A largely helical surface that mixes charged and polar side chains with small hydrophobic ones asks a binder to satisfy hydrogen-bonding groups while also covering nonpolar atoms. The site considered here belongs to a GntR family transcriptional regulator from the Terrabacteria group, and the binder is a nanobody. Every structure and binding outcome described here is computed rather than measured.

Target sequence: MIQISYQDPRPIYEQVRDAYRQQILAGVLEPGVQLPSVRELSSRLAVNPNTIQRAYRELEQEGCISSVRGKGSFVADVSGAAEARRRELFERFDQLVHELESLGVTPAELGQRVGGGEG

Starting nanobody: QVQLVESGGGMVQPGGSLRLSCAASGFTFSDYSMSWVRRAPGKGPEWVSTIYTFLGVKSYADSVKGRFTISRDNAKNTLYLQMNSLKPEDTALYYCARSNYDDNDPPFDHWGQGTQVTVSS

A model of the two together, with the target as the first chain:
């Protein structure tokens, strides 16, 4: 179940999109699971249906869900793509770390930025 | 406004390779999933491949899996299709197509002019 916050500076549609994206990537929502209809979710969250519709369209653009006309929106399998992207990002991260170390950045300083960052 | 311009087509022998490009302009390329669609002589459009936003999820028609690779370069606003192990049945006009962001019917709202791929011995 997803929740929204009016104190969050992100638009509501981004909060909905990001919440479902995170659940899908984490495997909480398994491939083939049907998402609530736009009508059901908009009623549940007390938001404009267009807001939910936009969030769902963005999830479709990302490949996280597939919509079937007359049947609804279903979670897609993105596990392979997520794994490949994670690997790619770690390669870039390692290159950046190597460069920073060449400029004299210490492992303690790198650890502070990763583990101690407030946001 | 929205423009999609395909290139890289040509004539090749069976077993050969080609790389298609699609230059996009007039919209925020990185916000859209992008597709290749082909039209063989005397036939309707056939979806070939889609690359999605964010994670770059890729999907392929069964007839091209393992032979074709879709990719994109968001910094250059360019979509690519690497076609290997080409067969005579791959002969078609290949279109770059943009997903319909505001409605999923029709599934694509803009198309390029197409680039011809001809595979014959």
């Amino acid at each position: 179940m997803i929740q929204i916050s009016y104190q969050d500076p992100r638009p509501i549609y981004e909060q909905v999109r990001d919440a479902y994206r995170q659940q899908i990537l984490a495997g909480v929502l398994e491939p083939g699971v049907q998402l609530p209809s736009v009508r059901e979710l908009s009623s549940r969250l007390a938001v404009n249906p267009n807001t939910i519709q936009r969030a769902y369209r963005e999830l479709e653009q990302e490949g996280c869900i597939s919509s079937v006309r007359g049947k609804g929106s279903f979670v897609a399998d993105v596990s392979g793509a997520a794994e490949a992207r994670r690997r790619e990002l770690f390669e870039r991260f390692d290159q950046l770390v190597h460069e920073l170390e060449s400029l004299g950045v210490t492992p303690a300083e790198l650890g502070q930025r990763v583990g101690g960052g407030e946001g | 406004q929205v423009q999609l311009v395909e290139s890289g087509g040509g004539m090749v022998q069976p077993g050969g390779s080609l790389r298609l490009s699609c230059a996009a302009s007039g919209f925020t390329f990185s916000d859209y999933s992008m597709s290749w669609v082909r039209r063989a002589p005397g036939k309707g459009p056939e979806w070939v491949s889609t690359i999605y936003t964010f994670l770059g999820v890729k999907s392929y028609a069964d007839s091209v899996k393992g032979r074709f690779t879709i990719s994109r370069d968001n910094a250059k606003n360019t979509l690519y299709l690497q076609m290997n192990s080409l067969k005579p049945e791959d002969t078609a006009l290949y279109y770059c197509a943009r997903s319909n962001y505001d409605d999923n019917d029709p599934p694509f709202d803009h198309w390029g002019q197409g680039t011809q791929v001809t595979v014959s011995s």

At the start, binder S33 in CDR1 and T53 in CDR2 hydrogen-bond to target Q61. CDR2 also supplies packing through Y52, F54, L55 and V57, while CDR3 contributes Y101 and D105. Substitutions always refer to the binder. Each design is made from and compared with the template, the best sequence so far.

Y52G is predicted to be strongly deleterious. The tyrosine lies against target Q61, E62 and G63, and without it the nanobody has no reliable placement. Glycine probably leaves this stretch uncovered and may also loosen CDR2.

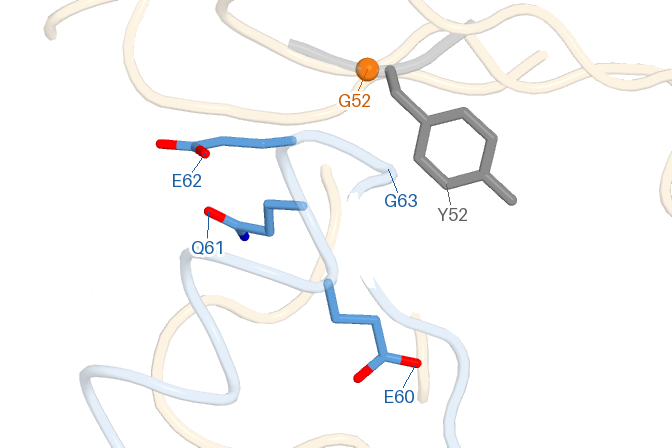
Y52G beside target E60, Q61, E62 and G63, with the old side chain in gray, the new residue in orange and the target in blue. Here and below, any dashes link polar atoms that lie close in one sampled model; a bond that most other predictions lack is treated as absent in the text.

With S33H, predicted affinity decreases sharply. Serine hydrogen-bonds to target Q61 and rests against it, whereas the histidine design yields no dependable pose. An imidazole may be too bulky for this close polar contact.

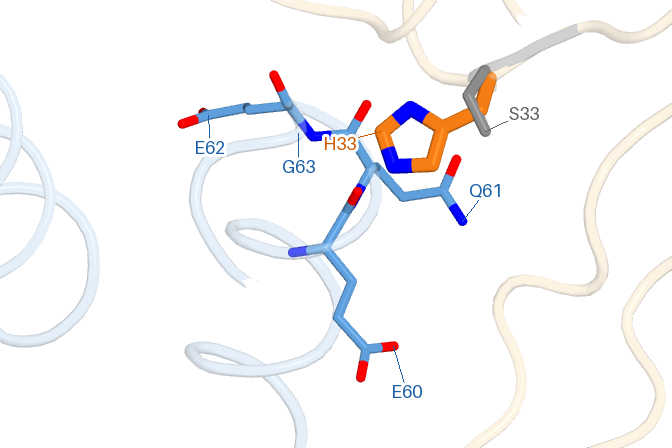
S33H laid onto the template's pose, near target E60, Q61, E62 and G63.

The design combining Y32W and F54Y is predicted to bind far worse. Binder Y32 only grazes target Q61, while binder F54 sits against target R21 and E62. The new pose is uncertain, and the effect of the larger ring at 32 cannot be separated from that of the added hydroxyl at 54.

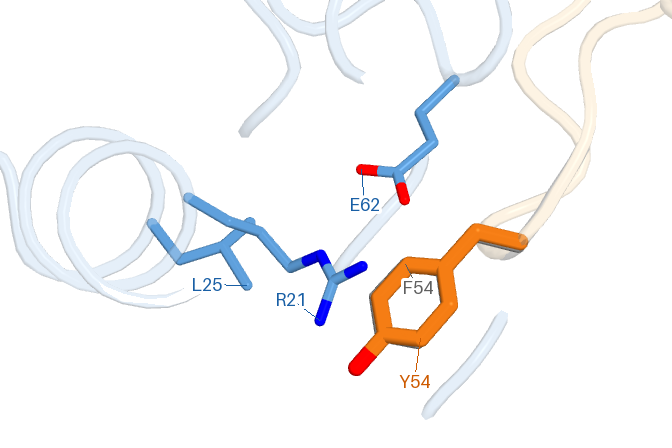
F54Y with target R21, L25 and E62.

With F54W, the modelled interface improves. Tryptophan keeps the contacts with target R21 and E62 and also reaches L25 and C64. The broader indole plausibly covers nonpolar surface that phenylalanine leaves exposed. This design becomes the template.

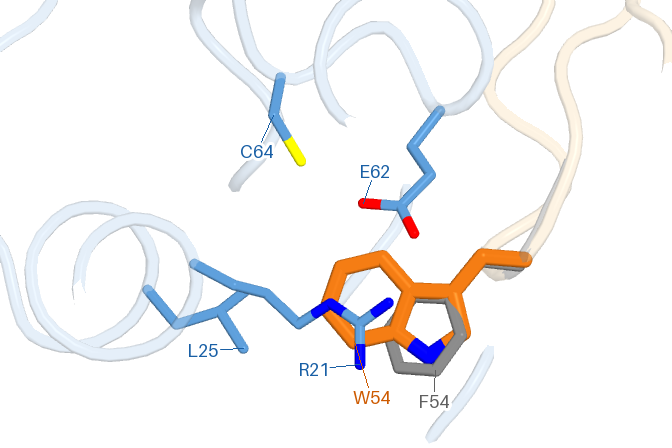
F54W with target R21, L25, E62 and C64.

V57M gives a much lower predicted affinity. Valine nestles against target V78 and A81, but with methionine no clear binding mode emerges. Both residues are hydrophobic, which suggests that valine's short, branched shape matters here.

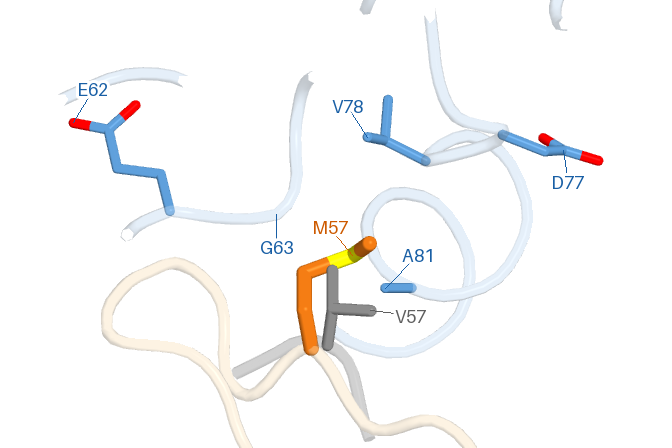
V57M among target E62, G63, D77, V78 and A81.

Together, Y32M and T53H are predicted to be highly deleterious. Binder T53 holds target Q61 through hydrogen bonds, including one between the backbones, while binder Y32 hardly meets it. The design cannot be placed reliably. Histidine could obstruct the close approach of the main chains, although neither substitution is isolated.

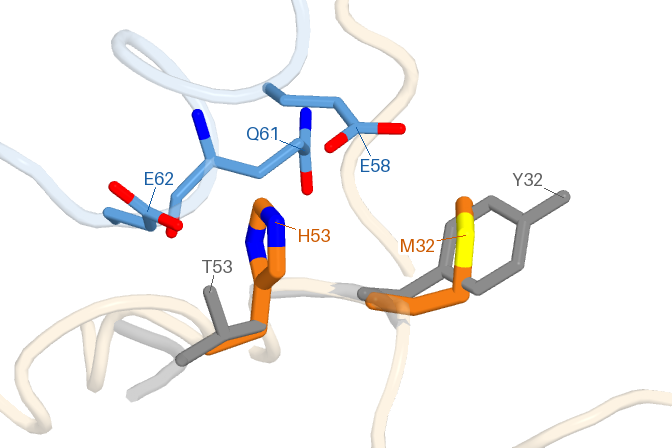
T53H and Y32M laid onto the template's pose, near target E58, Q61 and E62.

With Y52N and T53S, the modelled interface deteriorates severely. The original pair covers target Q61 through G63, and the replacements give no trustworthy pose. Serine retains a hydroxyl, so losing the ring at 52 is a plausible cause, in line with Y52G, but threonine's methyl group may count too.

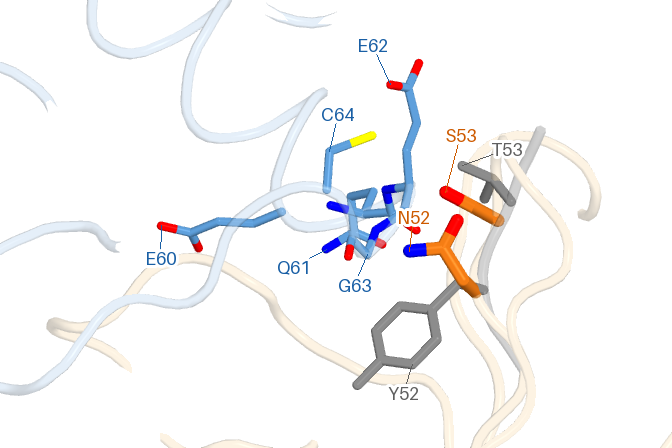
Y52N and T53S laid onto the template's pose, along target E60 to C64.

Y52F is predicted to bind much worse. Phenylalanine preserves the ring that meets target Q61, E62 and G63, yet confidence in the pose is lost. This points to a role for the tyrosine hydroxyl, which the packing contacts alone do not explain.

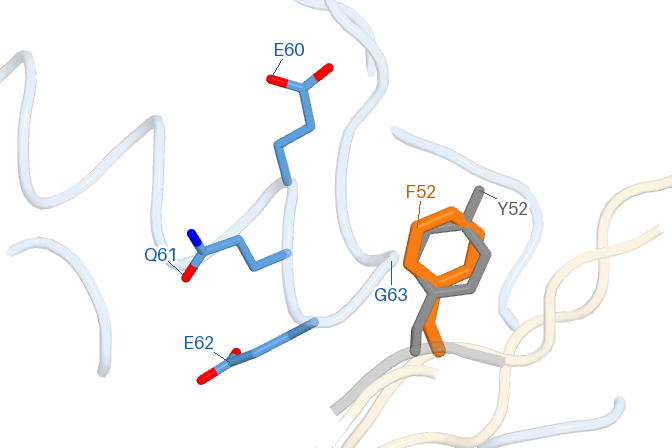
Y52F beside target E60, Q61, E62 and G63.

Pairing S33I with V57W greatly decreases predicted affinity. Isoleucine has no hydroxyl to offer target Q61, and tryptophan is far larger than the valine beside target V78 and A81. No convincing complex results. Either substitution could be responsible, since both positions have already fared poorly with a larger residue.

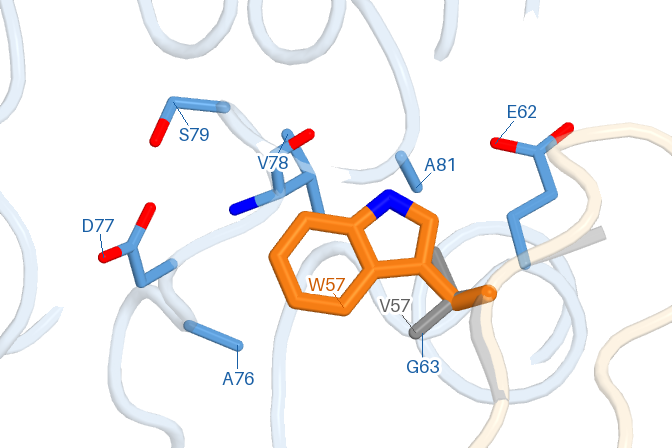
V57W laid onto the template's pose, near target residues including E62, G63, V78 and A81.

G56Y is predicted to be beneficial. Glycine has no consistent contact with the target, whereas the tyrosine leans on target R85. Aromatic rings pack well against arginine's aliphatic stem and flat guanidinium group, which may explain the gain. The template now carries F54W and G56Y.

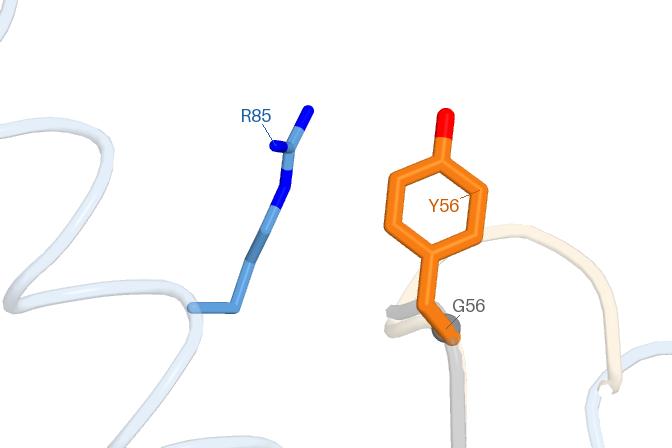
G56Y with target R85.

For S99W with Y101L, predicted affinity is far lower. In the current template, binder S99 hydrogen-bonds to target Q61, and binder Y101 lies along target R57, E58 and Q61 with a hydrogen bond to E58. The new design has no settled pose. Removing both hydroxyls and redistributing the bulk probably spoils the fit to this polar helix, though each substitution's share is unknown.

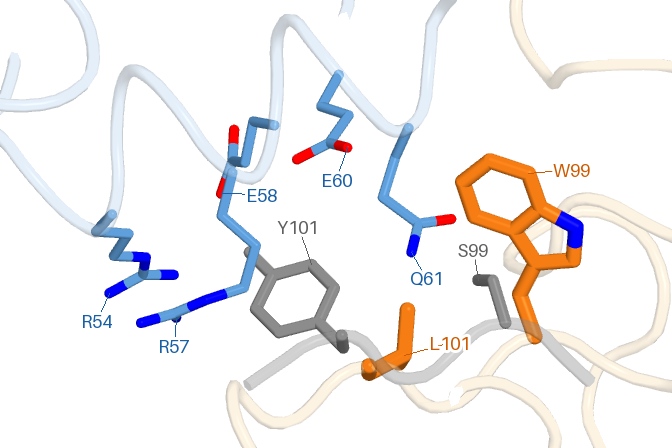
Y101L and S99W with target R54, R57, E58, E60 and Q61.

D105G is predicted to be deleterious. Aspartate packs against target R69 and forms a salt bridge with it, while glycine keeps no lasting contact. The hydrogen bond from binder S99 to target Q61 also disappears, so the cost may include a shift elsewhere in CDR3.

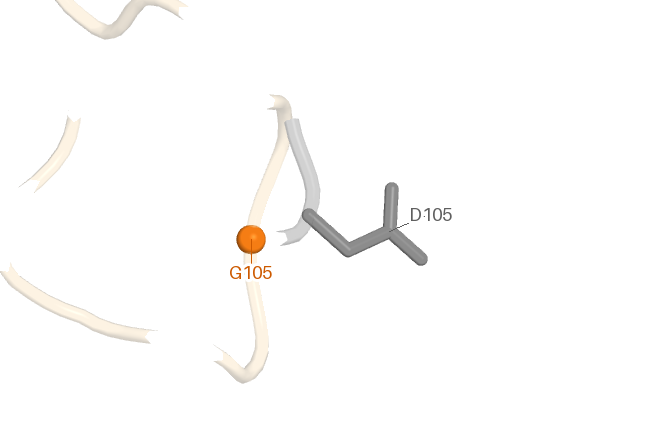
D105G, with the old binder laid onto the new pose and no target residue near enough to be drawn.

With W54D, the modelled interface deteriorates greatly. The indole spans target R21, L25, E62 and C64, and its replacement leaves the binding geometry unresolved. Aspartate could in principle pair with R21, but it is probably too small to cover the patch and may be repelled by E62.

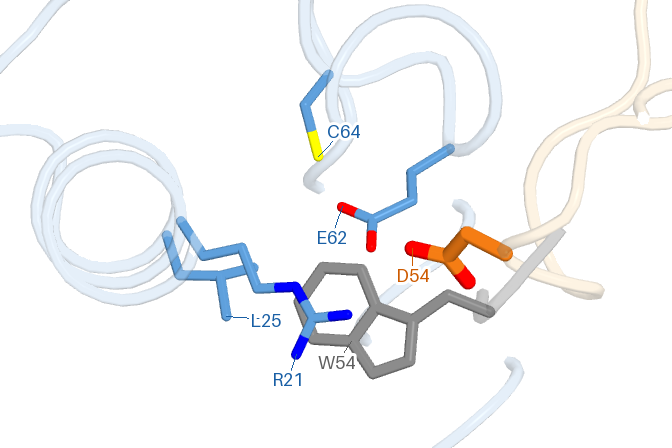
W54D laid onto the template's pose, near target R21, L25, E62 and C64.

W54E is predicted to bind far worse. Again, no reliable pose replaces the packing against target R21, L25, E62 and C64. Glutamate's extra methylene apparently does little to make a carboxylate suit this partly nonpolar surface.

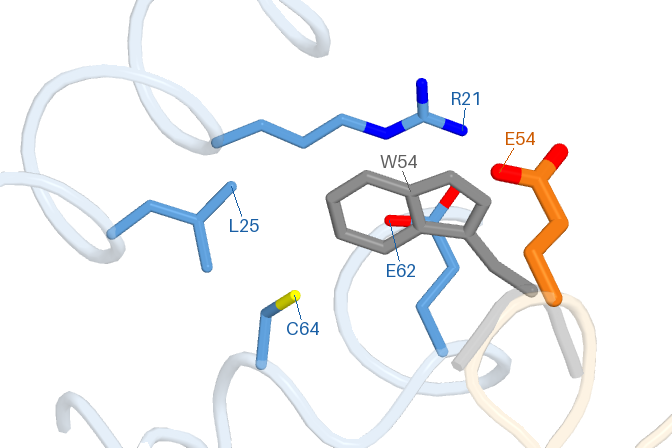
W54E laid onto the template's pose, near target R21, L25, E62 and C64.

With D105W and P107Y together, predicted affinity increases. Tryptophan gives up the salt bridge but still lies against target R69, and neither residue at binder position 107 makes a persistent target contact. Binder S99 exchanges its hydrogen bond to target Q61 for one involving backbone, while binder Y101 gains packing with target E60 and loses its hydrogen bond to E58. Indole packing on arginine, a reshaped CDR3 or both could account for the result, so neither substitution takes sole credit. Both enter the template.

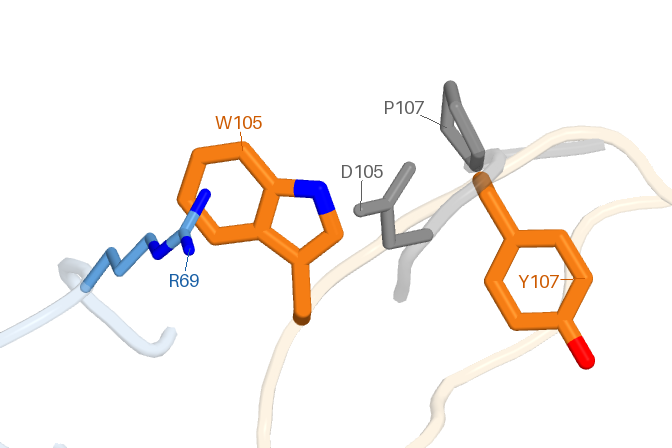
D105W and P107Y with target R69, the old binder laid onto the new pose.

N104D lowers predicted affinity. Asparagine only brushes the target's Y56, E60 and S67. Aspartate settles against S67 but brings a negative charge close to E60, and that repulsion likely outweighs the added packing.

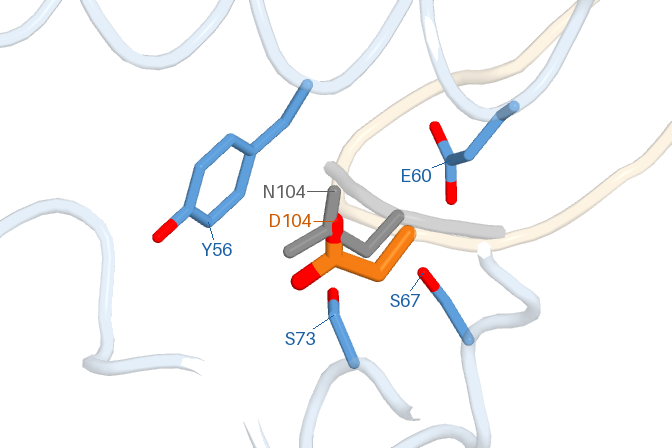
N104D with target Y56, E60, S67 and S73.

The combination of Y52Q and W105E is predicted to be strongly deleterious. Glutamine still meets target Q61, E62 and G63, and glutamate restores a salt bridge with target R69. Binder S33 and W54 even gain hydrogen bonds involving backbone, to target Q61 and R85 respectively. However, binder W54 loses contact with target C64, and binder V57 with target V78. The added polar contacts seem not to compensate for poorer packing, although the two substitutions cannot be disentangled.

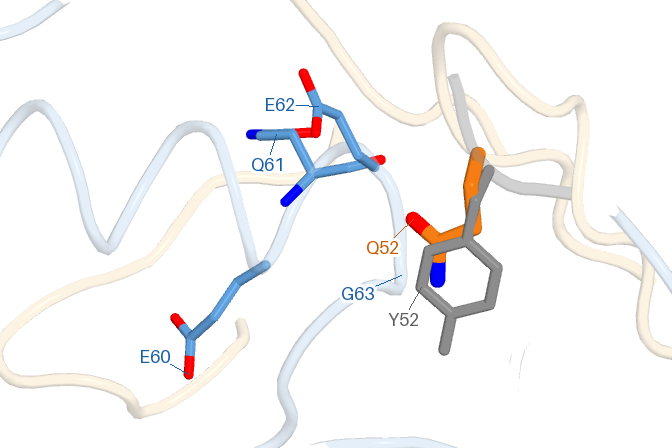
Y52Q beside target E60, Q61, E62 and G63.

With Y52R, predicted affinity decreases steeply. Arginine might seem a match for the acidic target residues nearby, but the design has no credible pose. A flexible, charged chain presumably cannot reproduce the fit of tyrosine over target Q61, E62 and G63.

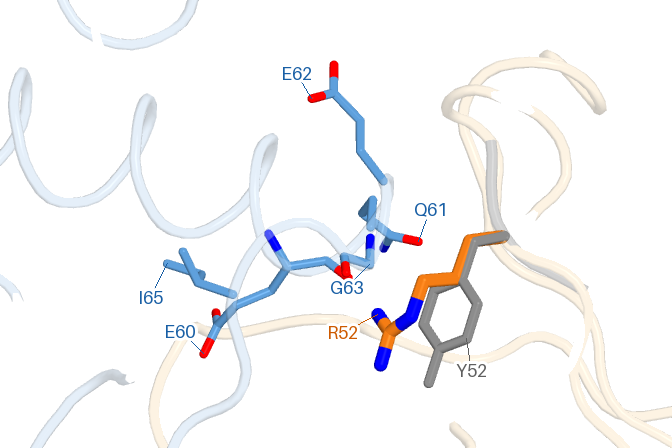
Y52R laid onto the template's pose, near target E60, Q61, E62, G63 and I65.

W54E, now made in the template carrying D105W and P107Y, is again predicted to bind far worse. Without the indole against target R21, L25, E62 and C64, the placement becomes uncertain. The altered CDR3 evidently cannot make up for this loss in CDR2.

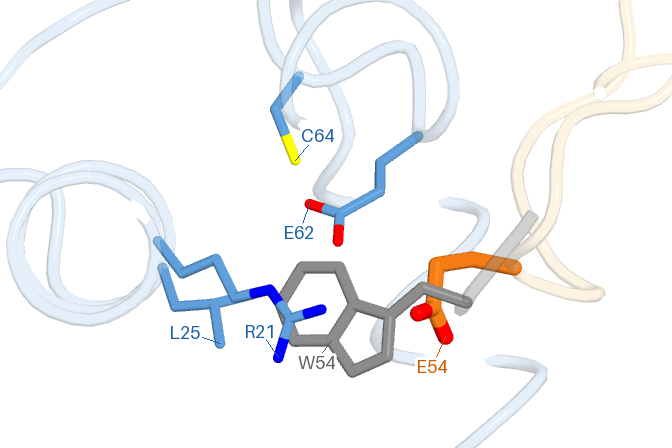
W54E laid onto the updated template's pose, near target R21, L25, E62 and C64.

The best design overall carries F54W, G56Y, D105W and P107Y. It is predicted to bind far better than the starting nanobody, and its interface is modelled with confidence.

Final nanobody: QVQLVESGGGMVQPGGSLRLSCAASGFTFSDYSMSWVRRAPGKGPEWVSTIYTWLYVKSYADSVKGRFTISRDNAKNTLYLQMNSLKPEDTALYYCARSNYDDNWPYFDHWGQGTQVTVSS

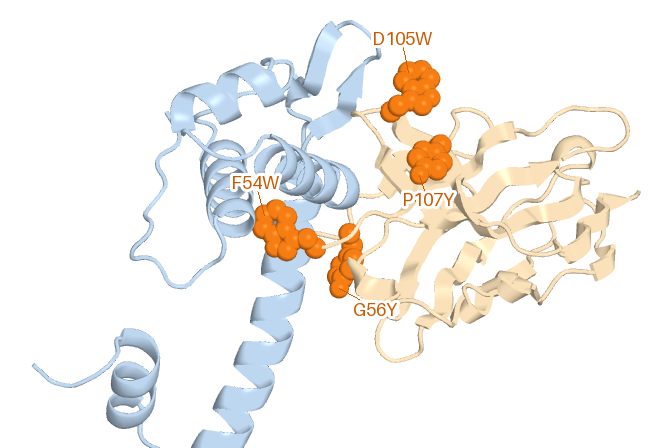
The whole final complex, with the target in pale blue, the binder in pale orange and the side chains that differ from the start as orange spheres.

The predictions favor a binder that surrounds target Q61 with small hydrogen-bonding residues and covers the neighboring surface with aromatic rings. Binder S33, T53 and S99 provide the hydrogen bonds, with Y101 packing alongside, although only S33 among these is varied alone. Position 52 favors tyrosine specifically, and even phenylalanine does not replace it. Position 54 favors tryptophan across target R21, L25, E62 and C64, while the aliphatic L55 and compact V57 of the binder cover target V78, A81 and A82. Aromatic residues also appear to suit the target's arginines: binder Y56 meets R85, and binder W105, favored in combination with Y107, meets R69.

The predictions disfavor larger side chains at binder positions 33 and 57, a carboxylate at 54, glycine at 105, and a negative charge at 104 beside target E60.